Mutational analysis of a nanobody directed at a bacterial four-helix bundle protein

The target was a bacterial four-helix bundle protein. Its site was a largely helical surface on which aromatic and aliphatic side chains were bordered by acidic ones.

Target sequence: MNKEDLKRRTKDYALRLIKLVGSLPKTQEGRIVGDQLLRSGTSTAANYRAACRARSKAEFIAKLGTVIEESDESLFWLEIIIESGIMKKELVESLLKETNEIISIMVTTRKSTINNK

Starting nanobody sequence: QVQLVESGGGLVQPGGSLRLSCAASGFTFNIYVDIWVRQAPGKGPEWIAYIRNSRSRIRDDSTKGRFTISRDNAKNTLYLQMTSLKPEDTALYYCARLVIIKGLKLYRGPGTQVTVSS

Predicted complex (target, then binder):
């Protein structure tokens, strides 16, 4: 998967998260979890886009580290949503799967970049 | 009945360190997320770190590498170790517990003031 494909995929992921957050219960706790998930999920996409404009290999590796952290936080909040039962598991599972795939791709990409002298 | 009480705040010079504690009591539920939040004057709350079981995260690039979250389950106490403190770290720091049951419930403590100034 090339940089342009992954840039589009992470943007689409952020858009799907925005839609999911809009469907959370309109309660204090739903808003709190939704705000956190929205922040980390949109940050995932924004930071990958920034990584693609990195001026050095070291900068790219550092930006990917941030992408991994933000996407892993998104996974965390999606797990909380499922485990708490505030949204039906079926409505969240595809995004949880996509989050795991994005994390795996970013971890592999970062590792490959480090090893490619 | 349930209670979160922070301690360890105070006045410290730039470059200094503080360890914040949050003692939890009265909780009967074992499924929860513990969080450190800070709120500077005139700003909204900023979630800076969270921990569930052994999984933890320090958020915000400005605090990464300087703050560490941990928990002592035997004492039911949450910690935030802060180092290399800067004036922009000045805020009310409070702990929160998000209890995961049928739904979600957020509890918070009253907070402890951290002031970083010469």
């Amino acid at each position: 998967m090339n940089k342009e494909d992954l840039k589009r995929r992470t943007k689409d992921y952020a858009l799907r998260l925005i839609k999911l957050v809009g469907s959370l219960p309109k309660t204090q706790e739903g808003r709190i979890v939704g705000d956190q998930l929205l922040r980390s999920g949109t940050s995932t996409a924004a930071n990958y886009r920034a990584a693609c404009r990195a001026r050095s290999k070291a900068e790219f590796i550092a930006k990917l580290g941030t992408v991994i952290e933000e996407s892993d936080e998104s996974l965390f909040w999606l797990e909380i949503i499922i485990e708490s039962g505030i949204m039906k598991k079926e409505l969240v599972e595809s995004l949880l799967k996509e989050t795991n795939e994005i994390i795996s791709i970013m971890v592999t990409t970062r590792k490959s970049t480090i090893n490619n002298k | 009945q349930v209670q979160l009480v922070e301690s360890g705040g105070g006045l410290v010079q730039p470059g200094g360190s503080l360890r914040l504690s949050c003692a939890a009591s009265g909780f009967t539920f074992n499924i929860y997320v513990d969080i450190w939040v800070r709120q500077a004057p005139g700003k909204g709350p900023e979630w800076i770190a969270y921990i569930r079981n052994s999984r933890s995260r320090i958020r915000d690039d400005s605090t990464k590498g300087r703050f560490t979250i941990s928990r002592d389950n035997a004492k039911n106490t949450l910690y935030l170790q802060m180092t290399s403190l800067k004036p922009e770290d000045t805020a009310l720091y409070y702990c929160a517990r998000l209890v995961i049951i049928k739904g979600l419930k957020l509890y918070r403590g009253p907070g402890t003031q951290v002031t970083v100034s010469s």

All structures and binding outcomes described here were predicted, and none was measured. Residues were numbered sequentially along each chain, not by an antibody scheme.

In the starting model, binder Val33, Trp47, Tyr50 and Arg52 covered a patch containing target Phe76, Trp77 and Ile80. CDR2 arginines paired with nearby carboxylates, and CDR3 reached target Ser84. Each variant was made from, and compared with, the best design so far, termed the incumbent.

(1) The binder bearing R52Y/K102R was predicted to outperform the starting design and became the incumbent. Binder Tyr52 kept the arginine's packing against target Phe76 and Ile80, and replaced its salt bridge to Glu83 with a hydrogen bond. Binder residue 102 only grazed target Ser84 in either form. An aromatic ring may have suited the patch better, although this pair did not separate the mutations.

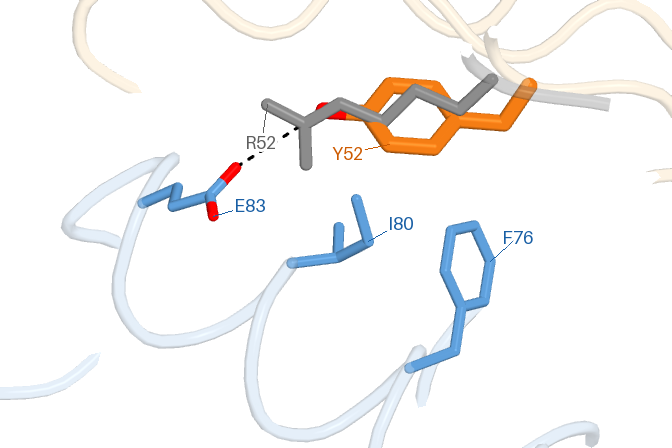
R52Y, with the old side chain in gray, the new one in orange and target Phe76, Ile80 and Glu83 in blue. Each close-up shows one of several predicted models, with close polar atoms joined by dashes; the text goes by what most predictions agree on, which may be fewer bonds.

(2) With L104I, the binder was expected to bind about as tightly, and the incumbent was kept. Either isomer at this CDR3 position lay against target Glu29, Val33, Ser84 and Ile86. Contacts elsewhere were both gained and lost, apparently with little net effect.

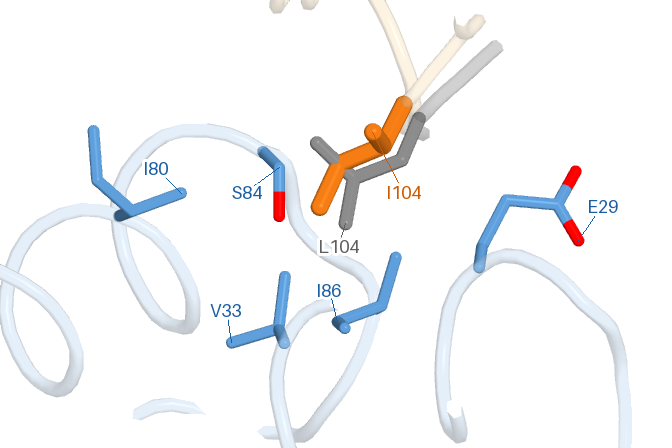
L104I with target Glu29, Val33, Ile80, Ser84 and Ile86.

(3) Once the binder acquired V33I, the modelled complex was far more stable, and the mutation was carried forward. In CDR1, valine had scarcely reached target Phe76, Trp77 and Ile80, whereas isoleucine packed against them, probably filling a hydrophobic gap with its extra carbon. Binder Arg59 and Lys64 also gained salt bridges to target Glu70 and Glu69, respectively.

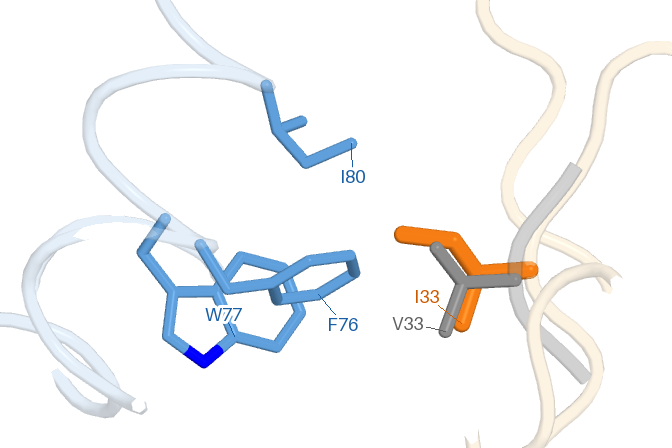
V33I with target Phe76, Trp77 and Ile80.

(4) The I31N variant was predicted to bind more tightly than the incumbent and replaced it. Ile31 in CDR1 had made no persistent contact, but asparagine hydrogen-bonded to target Glu83, and binder Ile100 gained packing against the same residue. An amide donor plausibly suited this acidic edge better than a hydrocarbon.

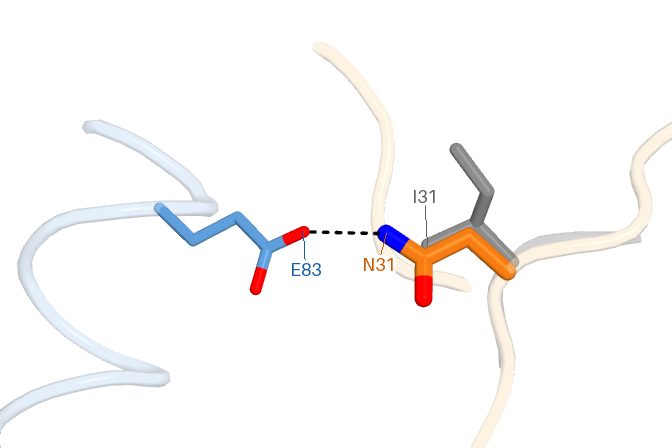
I31N with target Glu83.

(5) The binder bearing Y52R fell far short of the incumbent in the prediction. Binder Tyr52 by now packed only against target Phe76, and arginine added Ile80 packing and a Glu83 salt bridge. However, binder Asn31 lost its hydrogen bond to target Glu83, and binder Arg55 its salt bridge to target Glu73. Competition for Glu83 may have contributed.

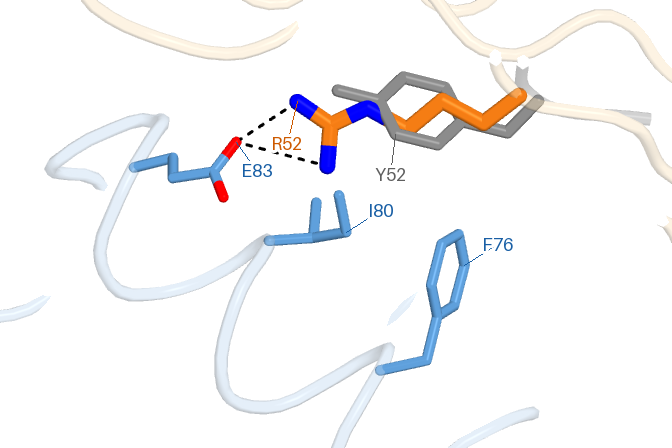
Y52R with target Phe76, Ile80 and Glu83.

(6) With I33W, the binder was expected to bind far less tightly. Binder Ile33 had fitted against target Phe76, Trp77 and Ile80, but the variant could not be placed reliably. The indole was presumably too large for a space that valine had underfilled.

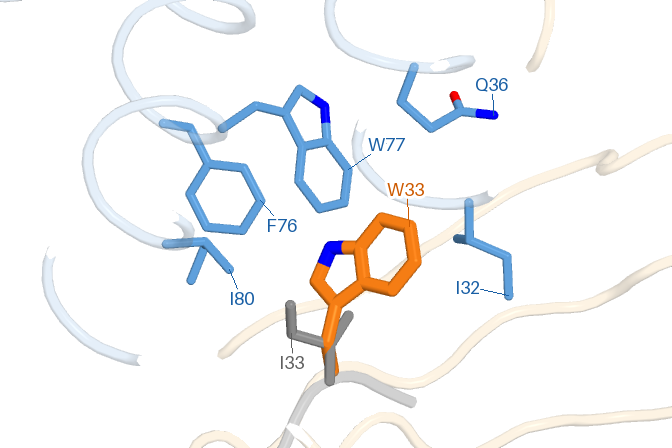
I33W with target Ile32, Gln36, Phe76, Trp77 and Ile80.

(7) When the binder acquired R55H/R57K, the computed complex was less stable. Both CDR2 arginines had formed salt bridges with target Asp72 and Glu73. Binder His55 retained only packing against target Phe76, while binder Lys57 kept the Glu73 bridge but sat near the like-charged target Arg39. Binder Arg59 also lost its bridge to target Glu70. Poorer charge pairing was a likely cause, though neither mutation was isolated here.

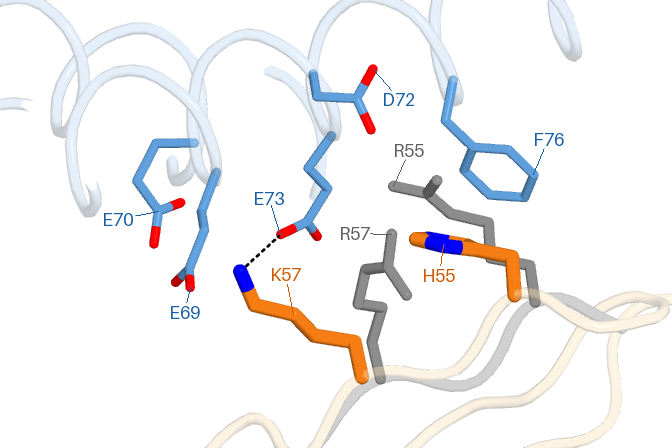
R55H/R57K with target Glu69, Glu70, Asp72, Glu73 and Phe76.

(8) The I101S/G103L variant was predicted to bind less tightly than the incumbent. In CDR3, residue 101 remained peripheral, and residue 103 kept its main-chain hydrogen bond with target Ser84. Elsewhere, binder Arg59 lost its bridge to target Glu70, and binder Leu98 its packing against target Glu29. Replacing the flexible glycine may have strained the loop, but the effect could not be assigned to either mutation.

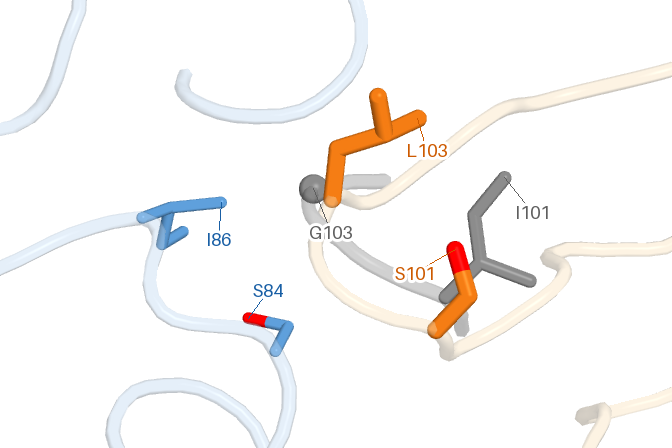
I101S/G103L with target Ser84 and Ile86.

(9) The binder bearing I101T/K105R was computed to perform much like the incumbent, which was retained. Before and after mutation, CDR3 residue 101 only brushed target Glu83 and Ser84, and residue 105 only brushed target Glu29. Such marginal contact probably explained the tolerance.

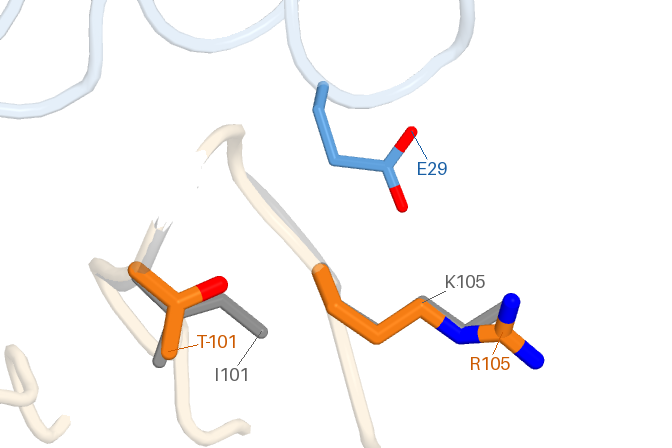
I101T/K105R with target Glu29.

(10) With L98H, binding was expected to be far weaker. Leu98 in CDR3 had packed against target Glu29, and the variant gave no dependable binding geometry from which to read new contacts. A rigid, polar imidazole may have fitted poorly where an aliphatic chain had sat.

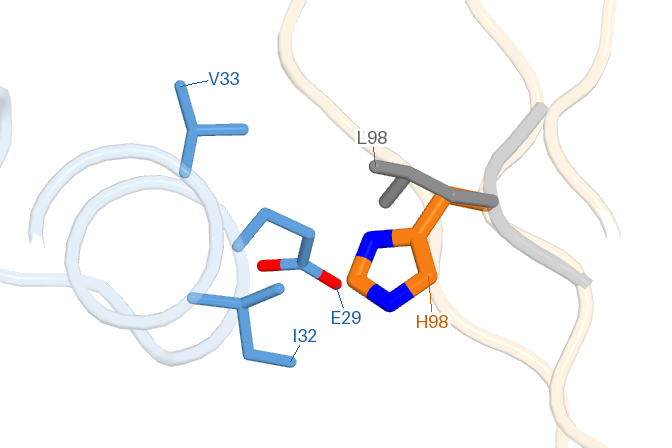
L98H, overlaid on the earlier design's pose, with target Glu29, Ile32 and Val33.

(11) When the binder acquired K105R alone, the modelled complex was about as stable as before, and the mutation was not adopted. Arginine preserved the positive charge and, like lysine, made only glancing contact with target Glu29.

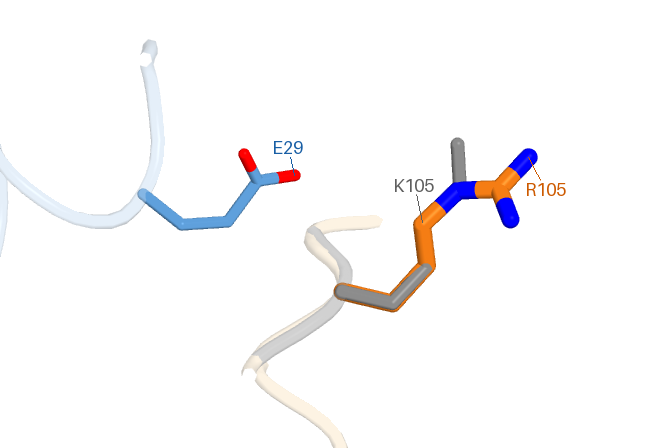
K105R with target Glu29.

(12) The Y52L variant was predicted to bind far less tightly than the incumbent. Binder Tyr52 had rested against target Phe76, whereas the placement of the leucine variant was uncertain. Hydrophobicity alone therefore seemed insufficient, suggesting a role for the flat ring.

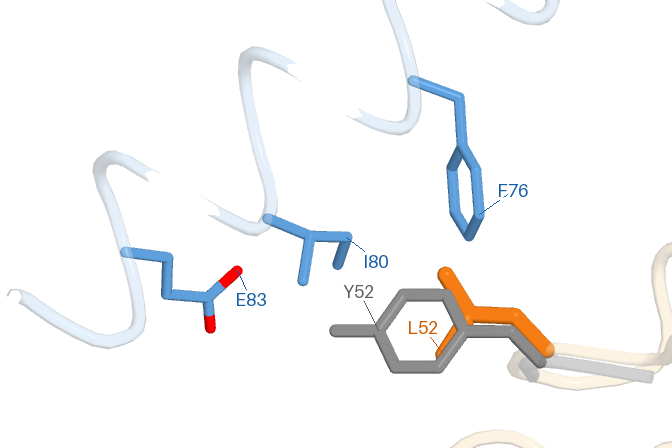
Y52L with target Phe76, Ile80 and Glu83.

(13) The binder bearing Y52H was predicted to underperform the incumbent. Histidine still packed against target Phe76, so the contacts did not explain the decline. The penalty was milder than for leucine or arginine, consistent with a smaller aromatic ring partly substituting for tyrosine.

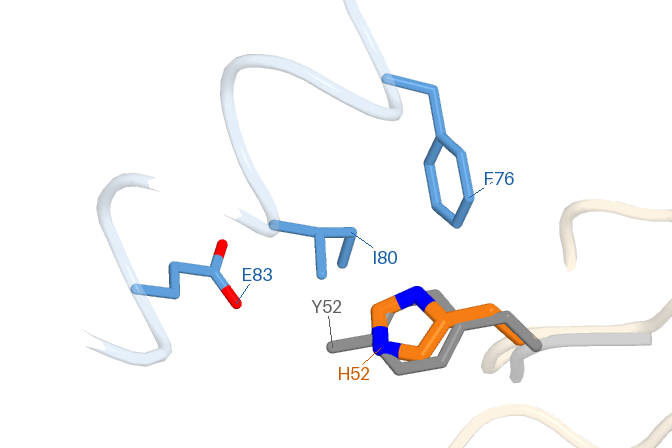
Y52H with target Phe76, Ile80 and Glu83.

(14) With N31I/K105R, the binder was expected to bind less tightly. Target Glu83 lost its hydrogen bond from binder Asn31 and its packing with binder Ile100, while binder residue 105 stayed marginal. Because K105R alone had been about neutral, the reversion at position 31 was the probable cause, mirroring variant 4.

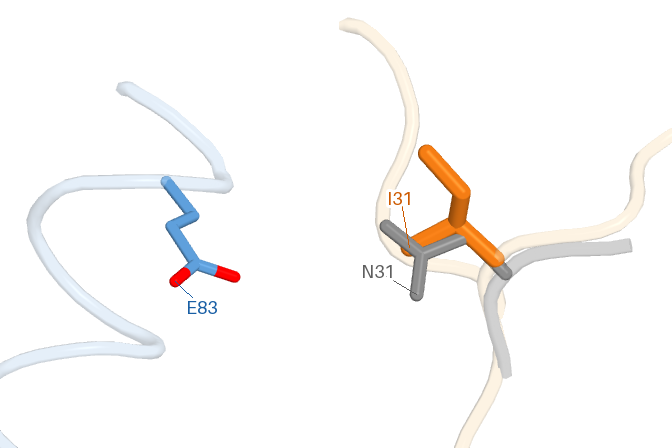
N31I with target Glu83.

(15) On acquiring R55H alone, the binder formed a less stable predicted complex. Histidine, mostly uncharged at neutral pH, kept the packing against target Phe76 but lost the salt bridges to Asp72 and Glu73. Binder Arg59 also lost its packing and backbone hydrogen bond with target Arg39. Charge at position 55 thus appeared important and could account for at least part of the decline in variant 7.

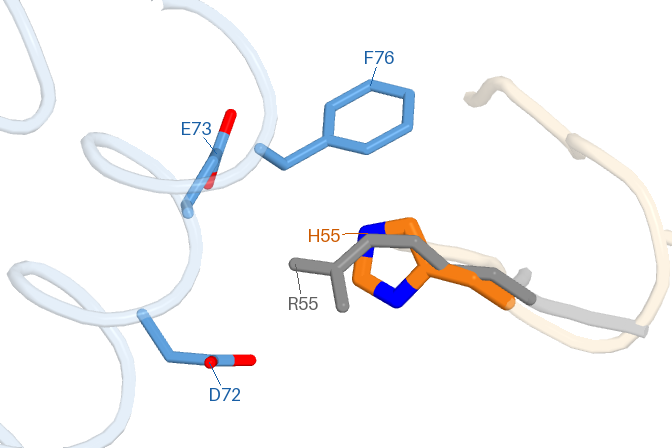
R55H with target Asp72, Glu73 and Phe76.

(16) The Y50W variant was predicted to bind less tightly than the incumbent. Tryptophan in CDR2 preserved packing against target Glu73, Phe76 and Trp77 but lacked tyrosine's hydrogen bond to Glu73. Binder Arg55 lost its bridge to target Glu73, and binder Arg57 exchanged target Asp72 for Glu70 while approaching target Arg39. The larger ring may have disturbed this charged network.

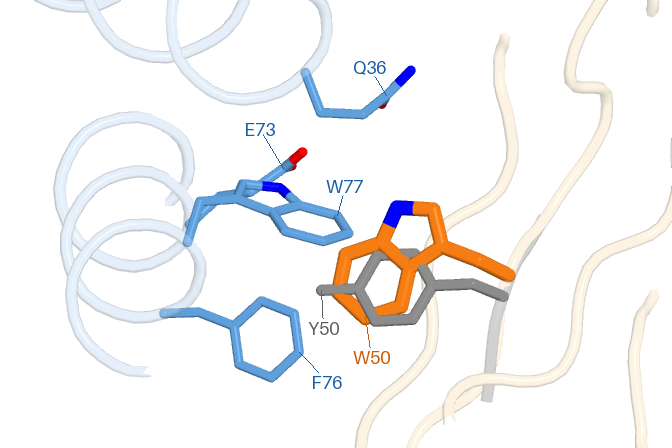
Y50W with target Gln36, Glu73, Phe76 and Trp77.

The best design overall was variant 4, which carried I31N/V33I/R52Y/K102R. It was predicted to bind far better than the starting nanobody, and its interface was modelled with confidence.

Final sequence: QVQLVESGGGLVQPGGSLRLSCAASGFTFNNYIDIWVRQAPGKGPEWIAYIYNSRSRIRDDSTKGRFTISRDNAKNTLYLQMTSLKPEDTALYYCARLVIIRGLKLYRGPGTQVTVSS

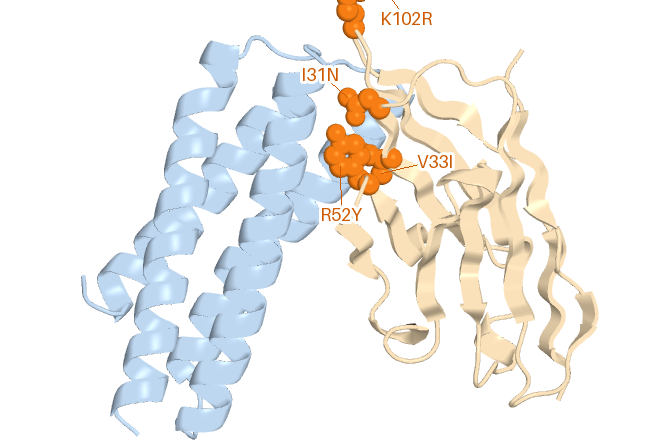
The final complex, with the target in pale blue, the binder in pale orange and the side chains that differ from the start as orange spheres.

Taken together, the predictions favored a closely fitted hydrophobic center over target Phe76, Trp77 and Ile80, formed by isoleucine at binder position 33 and tyrosines at 50 and 52. Around it they favored polar partners for the target's carboxylates: binder Asn31 for Glu83, and binder Arg55, accompanied by Arg57 and Arg59, for Glu70, Asp72 and Glu73. In CDR3, leucine was preferred to histidine at 98, leucine or isoleucine served at 104, and threonine at 101 and arginine at 105 were tolerated. Binder Trp47, Ile100 and Leu106 supplied further packing but, like Arg59, were never varied, and the contribution of Arg102 was never isolated.

The models disfavored a smaller or much bulkier side chain at binder position 33, tryptophan at 50, and replacement of Tyr52, especially by a nonaromatic residue. They also argued against removing the hydrogen bond at 31 or the positive charge at 55 and, less certainly, against replacing the glycine at 103.